# Minibinder mutations against a secreted Streptomyces protein

The target was a secreted protein from Streptomyces, or possibly one domain of it. Its site lay mostly on beta strands, where aromatic and aliphatic side chains mixed with polar ones.

Target sequence: MNNKLKSSFAASVMTLGLLGATATDAQAAAKIKEMRIGGGCYAEVQISNDNTAGRIRASFAAWCKRGSSLSITPSLAMWRDGRQLFLKAPFGAETIDYNHAISWREFKANKRGKQCYQAFFMVFIHGPGDYVTKSMKTSCINV

Starting minibinder, 65 residues: MISEETKKKTVDGFKDIIFKILEKHSMDEAEKIVKEFDRLTKEFMKSDNPDEVKKKIIEFLKKNQ

Co-folded model of the target and the binder:
């Protein structure tokens, strides 16, 4: 059975992504940004390299503390030296809470030479509370 | 005066345009565009004269397309 349950019901989703990003790479690089997205709910965006596979990984996670809930439409993008490689909203509107976190990741091939890769997270927040749009970006990884 | 739900639907209609706009910009510009879009939509949601603010949003989106 293939399912999202391993990432949707665990408050530790972002920890799994971080651990996977550090394996075996002598020049592994990762940059992370976190923000509060409303109430007791948070999001994290990460950019990292996977030199063993020659790939750049961008990811996000969004989760809530116990007793908090938030309806969001998250999106993730990656830039390389000012050129957008992708922008995707892999979910529709999702209600997240303590028992239902969400995460997603996307890979792109690492271009030859030294490049600045950054991830960008944008989230439409539908409530409860304010109806707002928030964003954050990582600093570069230079790989 | 229009309902909060109708205002939200109006803003939802602009979100697809934002995705297309961001495709054409650097990351630093994309961050600024998203912040201004949020500022304008907050103004729109609170406005007693939403048609006027809607025009501001449309002008902002056209300027950045």
């Amino acid at each position: 059975m293939n399912n999202k349950l391993k990432s949707s019901f665990a408050a530790s989703v972002m920890t799994l992504g971080l651990l996977g990003a550090t394996a075996t790479d002598a020049q592994a690089a990762a940059k992370i940004k976190e923000m509060r997205i409303g109430g007791g709910c948070y999001a994290e965006v990460q950019i990292s390299n996977d030199n063993t596979a020659g790939r750049i990984r961008a990811s996000f996670a969004a989760w809530c503390k116990r007793g908090s809930s938030l309806s969001i439409t998250p999106s993730l993008a990656m830039w390389r030296d000012g050129r957008q490689l992708f922008l995707k909203a892999p979910f529709g509107a999702e209600t997240i809470d303590y028992n239902h976190a969400i995460s997603w990741r996307e890979f792109k091939a690492n271009k030859r030479g030294k490049q600045c890769y950054q991830a960008f997270f944008m989230v439409f927040i539908h409530g409860p509370g304010d109806y707002v749009t928030k964003s954050m970006k990582t600093s570069c990884i230079n790989v | 005066m229009i309902s909060e739900e109708t205002k939200k639907k109006t803003v939802d209609g602009f979100k697809d345009i934002i995705f297309k706009i961001l495709e054409k910009h650097s990351m630093d510009e994309a961050e600024k565009i998203v912040k201004e879009f949020d500022r304008l939509t907050k103004e729109f949601m609170k406005s007693d004269n939403p048609d006027e603010v809607k025009k501001k949003i449309i002008e902002f989106l056209k300027k950045n397309q």

All structures and binding outcomes described here were computed rather than measured.

The starting binder met the site with two helices and their connecting loop. Helix 1 ran from target Y131 past F124 to M122 and L87, and the loop turned beside target W79. Helix 2 returned past target K137, F120 and T133. Every mutation below was in the binder, and the starting design served as the first lead.

1. Owing to A30V, the complex was predicted to weaken greatly. In helix 2, alanine rested against target W79, and the larger valine also reached F120. Binder I18 lost target M122 and binder V34 lost F120, suggesting that the added bulk disturbed packing in this background.

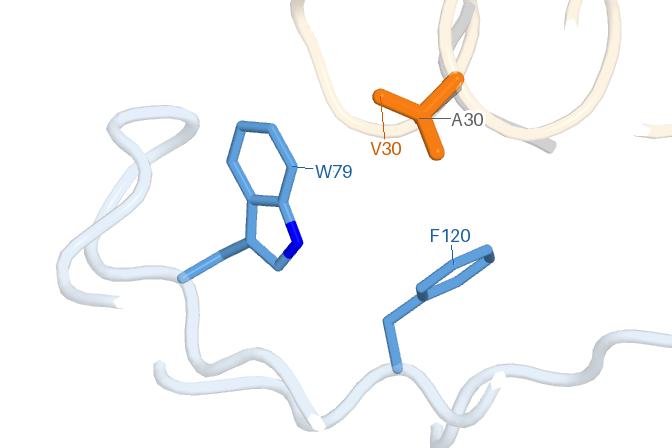
Binder A30V beside target W79 and F120, with the old side chain gray, the new one orange and target residues blue. Each close-up shows one of several predicted models, with close polar atoms joined by dashes; the text counts only contacts that most of the models share.

2. Once L22Y was made, the binder was expected to grip far more loosely than the current lead. In helix 1, tyrosine kept leucine's contacts with target L87 and M122 and added F120, but the backbone hydrogen bond to Q84 disappeared. Hydrogen bonds from other binder residues to target W79 and Y131 also went, so the ring may have shifted the binder.

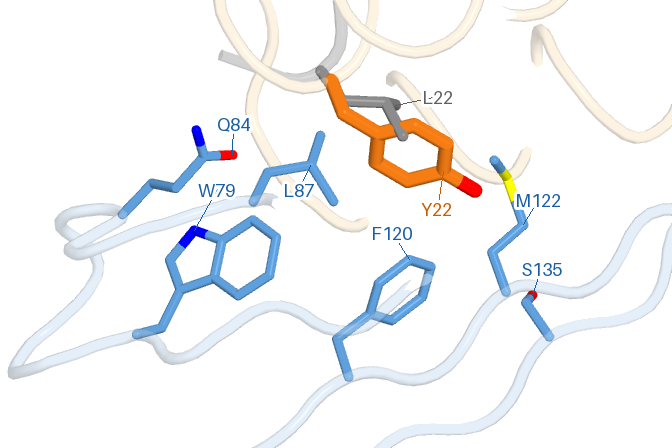
L22Y among target W79, Q84, L87, F120 and M122.

3. The D28S variant lost much of its predicted affinity. Aspartate, early in helix 2, formed a salt bridge with target K137, whereas serine made no lasting contact. Binder H25 also lost its backbone hydrogen bond to target W79, so the cost may have come from disturbing the nearby loop.

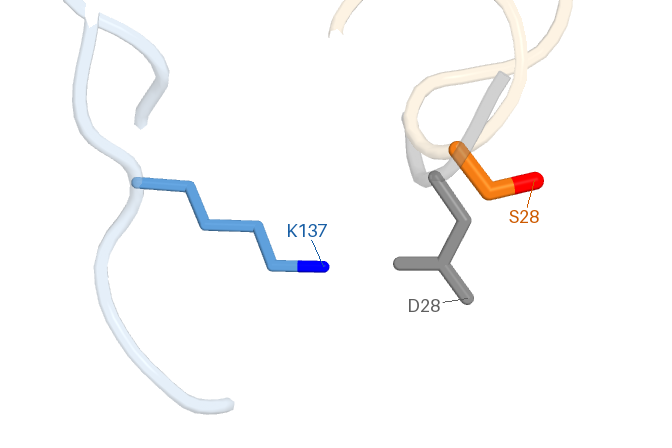
D28S beside target K137.

4. With I18W, the modelled complex weakened sharply. Isoleucine in helix 1 had rested on target M122, and the variant could not be placed reliably on the target. The much larger tryptophan may not have fitted.

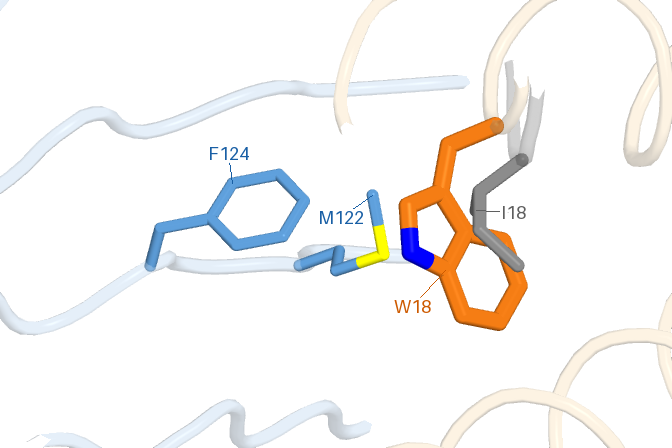
I18W near target M122 and F124.

5. Once S26Y was made, the predicted grip was far looser than the current lead's. The loop serine only grazed target W79 and G82. Tyrosine settled against G82, but hydrogen bonds from binder K8 and K15 to target Y131, and from binder L22 to target Q84, were lost. Accommodating the ring may have displaced helix 1.

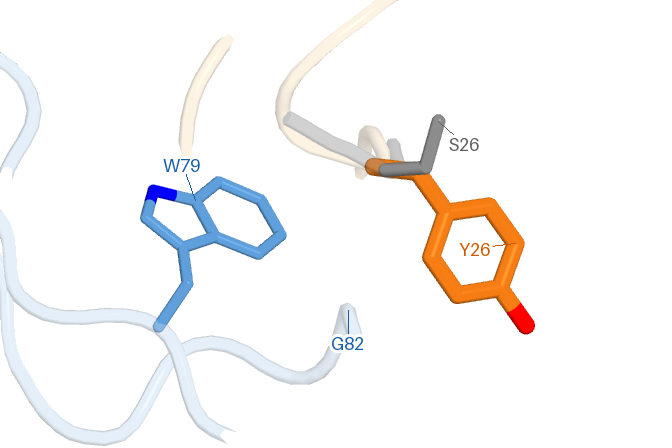
S26Y beside target W79 and G82.

6. The K24G variant gained predicted affinity and became the current lead. Neither residue at this loop position made a persistent target contact, and binder M27 lost its contact with target A119, so the contacts did not explain the gain. Glycine's backbone freedom may have eased the turn between the helices.

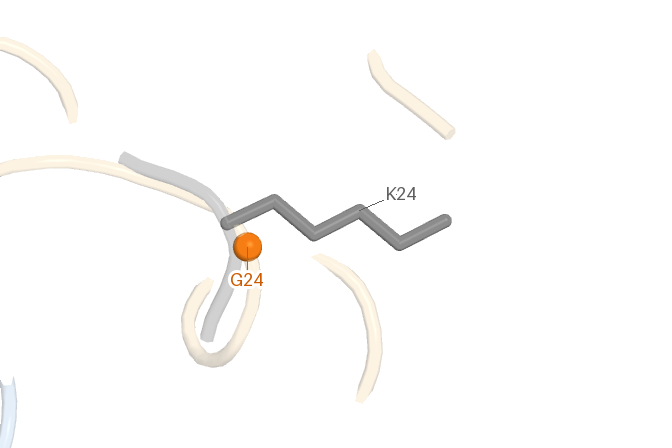
K24G, with no target residue close enough to be drawn.

7. Owing to D12E, I18M, M27Q and D38R together, the complex was predicted to weaken greatly. In the lead, binder D12 hydrogen-bonded to target Y131, I18 touched target M122, M27 lay against target W79 and F120, and D38 bonded to the backbone of target T133. No dependable binding arrangement emerged for the variant. Polar glutamine may have suited the aromatic patch poorly, but no single mutation could be blamed.

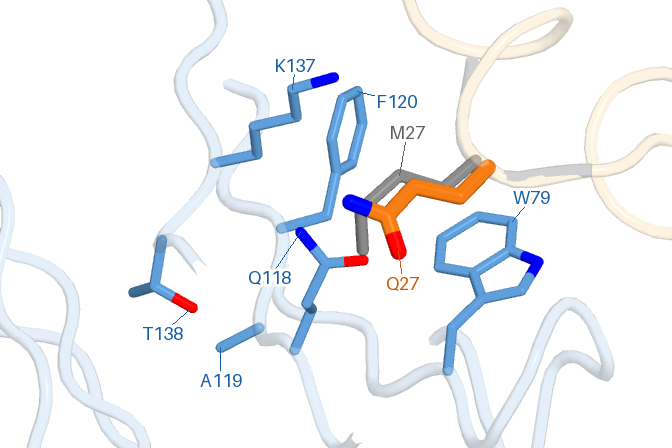
M27Q, laid onto the earlier design's pose, near target W79, Q118, F120 and K137.

8. Once F37Y was made, the binder was expected to grip about as tightly as the current lead, which was retained. Phenylalanine in helix 2 skimmed target F124 and T133, while tyrosine made fuller contact with T133. The loss of hydrogen bonds from binder K8 and K15 to target Y131 may have offset that.

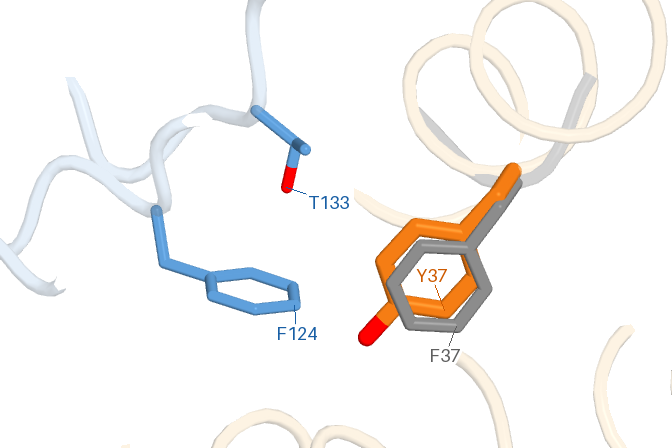
F37Y near target F124 and T133.

9. The variant combining S26D, D28F, E31A and D38L lost much predicted affinity. It removed the helix 2 acids that formed salt bridges with target K137 and a hydrogen bond to the T133 backbone, and added charge to the loop. Its position on the target was uncertain, and the individual effects could not be separated.

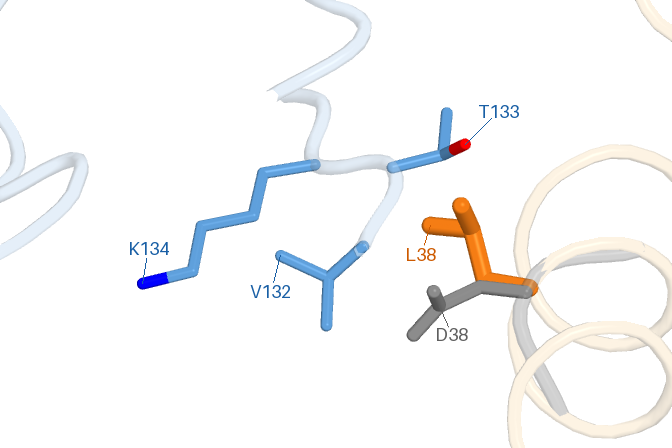
D38L, laid onto the earlier design's pose, near target V132, T133 and K134.

10. Owing to K15M, the modelled complex weakened. Lysine in helix 1 lay along target F124 and hydrogen-bonded to Y131. Methionine kept F124 and reached H126 but lacked that bond. Binder K8 lost its backbone bond to Y131 and binder M45 lost its contact there, suggesting that this end of the interface loosened.

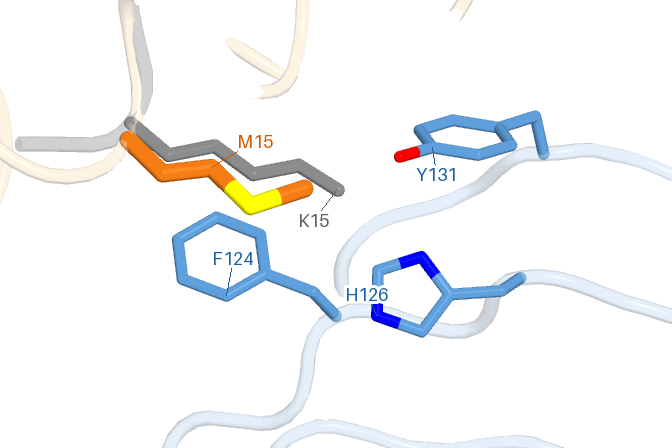
K15M among target F124, H126 and Y131.

11. Once D28N was made, the predicted grip roughly matched the current lead's, and the mutation was not kept. Asparagine replaced the salt bridge to target K137 with a hydrogen bond, which suggested that a negative charge was dispensable here.

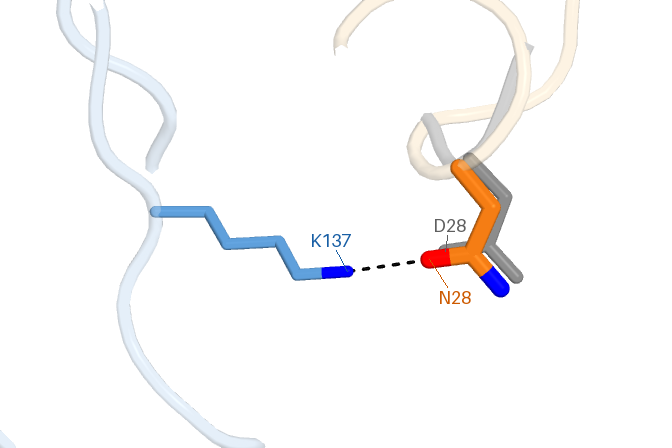
D28N beside target K137.

12. The K15I variant suffered a large loss of predicted affinity. Isoleucine kept the contact with target F124 but could not hydrogen-bond to Y131. New contacts appeared elsewhere, including binder D12 with target H126, while backbone bonds to target Y131 and W79 vanished. As with methionine, a nonpolar residue seemed unsuitable, and branching near the backbone may have added to the cost.

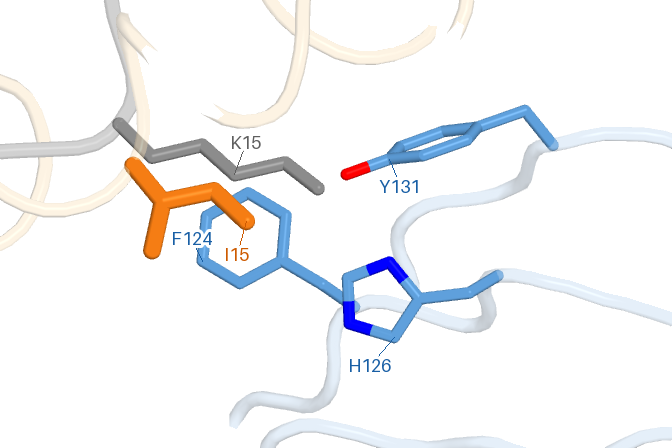
K15I among target F124, H126 and Y131.

13. Owing to M27L, the complex was predicted to strengthen, and this variant, still carrying K24G, became the current lead. At the start of helix 2, leucine touched the same target residues as methionine: W79, Q118, F120 and K137. The contacts therefore gave no explanation, though the less flexible leucine may have filled this patch more snugly.

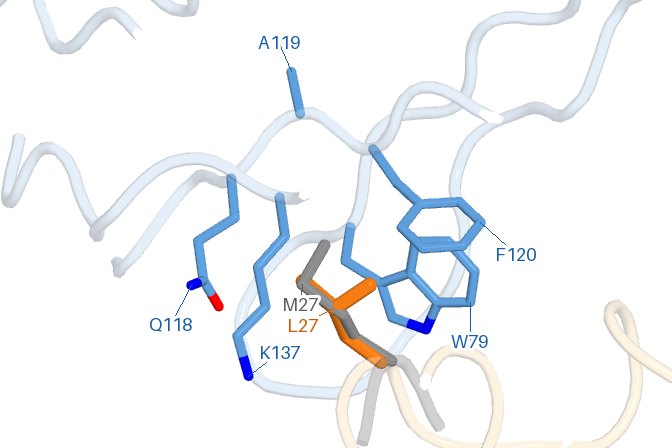
M27L among target W79, Q118, F120 and K137.

14. Once K15F, D28E, F37L and M45I were made, the binder was expected to grip far more loosely. Binder F15 kept target F124 without the bond to Y131, E28 and I45 only brushed target K137 and Y131 respectively, and L37 had no lasting partner. Several contacts thinned at once, so the cause could not be assigned to one mutation.

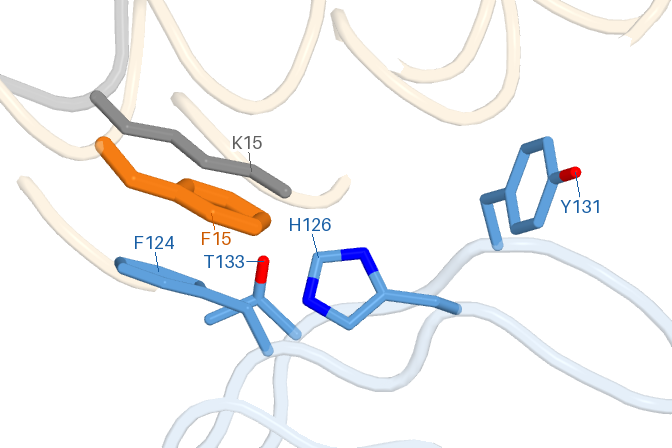
K15F near target F124, H126, Y131 and T133.

15. The D28Q variant kept about the predicted affinity of the current lead without replacing it. Glutamine gave up the salt bridge to target K137 and formed nothing stable in its place. Loss of that bridge alone was therefore an unlikely explanation for D28S, although the backgrounds differed.

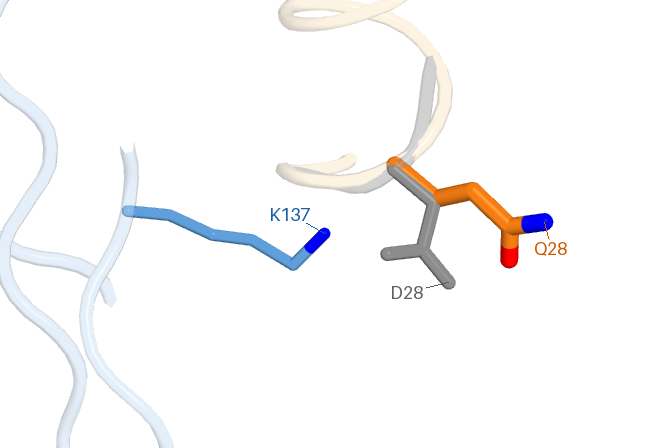
D28Q beside target K137.

16. Owing to K15N, E23Q, A30V and K42R together, the modelled complex strengthened, and all four entered the current lead. In the loop, E23 had scarcely reached target Q84, whereas Q23 lay against L87 and hydrogen-bonded to its backbone. Binder N15 kept target F124 but lost the Y131 bond, V30 added target F120 to W79, and R42 stayed on target V132. In helix 1, I18 moved from target M122 to F124, and F19 traded target S75 for K88. No mutation could be credited individually, but A30V had been harmful alone, so its effect apparently depended on the surrounding sequence.

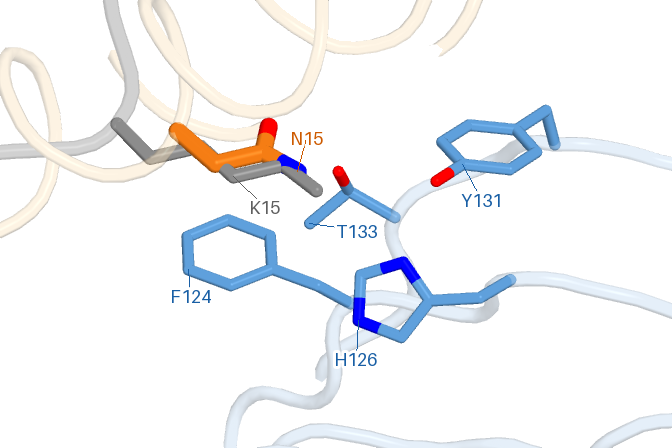
K15N near target F124, H126, Y131 and T133.

17. Once E31D was made, the predicted grip stayed near that of the current lead, which stood. The shorter acid in helix 2 kept the salt bridge to target K137 but no longer lay against that residue, suggesting that this packing contributed little.

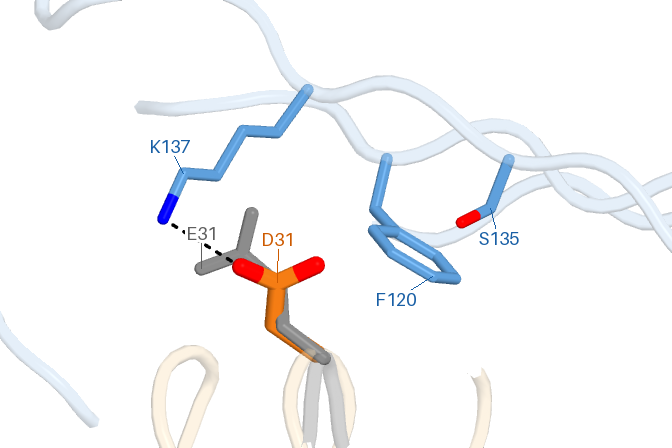
E31D near target F120, S135 and K137.

18. The E31V variant roughly kept the current lead's predicted affinity and was not carried forward. Valine gave up target K137 entirely and touched F120 instead. The new nonpolar contact may have compensated for the lost salt bridge.

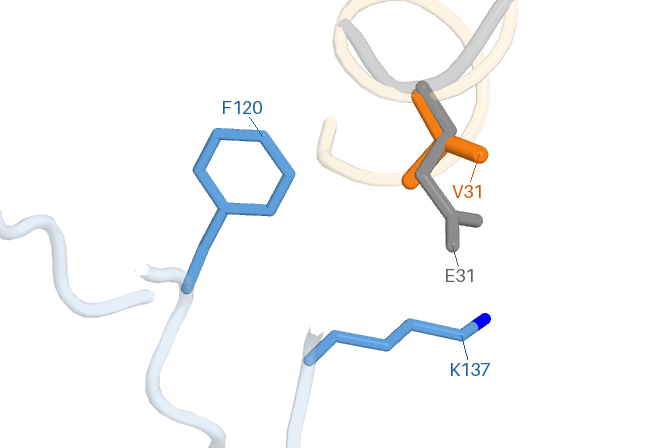
E31V near target F120 and K137.

19. With Q23M, the complex was predicted to hold about as before, and the lead was unchanged. Methionine lost the hydrogen bond to the backbone of target L87 and only grazed Q84 and L87. Binder L22 also lost target L87, while binder F19 regained target S75. The glutamine's bond thus seemed insufficient to explain the gain in variant 16.

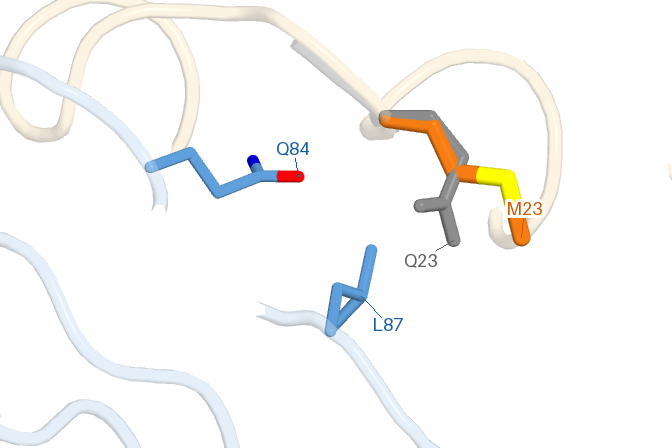
Q23M beside target Q84 and L87.

The best design was variant 16, carrying K15N, E23Q, K24G, M27L, A30V and K42R. It was predicted to bind far better than the start, with a confidently modelled interface.

Final sequence: MISEETKKKTVDGFNDIIFKILQGHSLDEVEKIVKEFDRLTREFMKSDNPDEVKKKIIEFLKKNQ

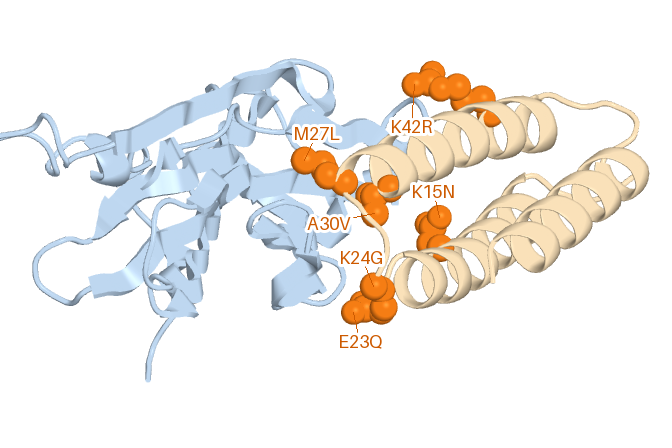
The whole final complex, with the target pale blue, the binder pale orange and side chains that differ from the start as orange spheres.

Overall, the predictions favored moderately sized nonpolar side chains over the target's strands. Binder L27 and V30 covered target W79 and F120, L22 and V34 met target M122, and I18 met target F124. Leucine was preferred to methionine at 27, while valine at 30 succeeded only alongside other mutations. Binder F19, never varied, lay against target L87, K88 and A89.

Around this core, the favored design had glycine at loop position 24, with backbone hydrogen bonds from binder L22, G24 and H25 to target Q84 and from H25 to target W79. Binder K8, V11, D12 and M45 surrounded target Y131, D38 bonded to the backbone of target T133, and R42 rested on target V132. Binder position 15 fared best with polar lysine or, in combination, asparagine. Positions 23 and 31 accepted nonpolar replacements, and 28 accepted aspartate or either amide. The predictions argued against large aromatics at binder positions 18, 22 and 26, nonpolar residues at 15, serine at 28, and the combination that stripped the interface acids from helix 2.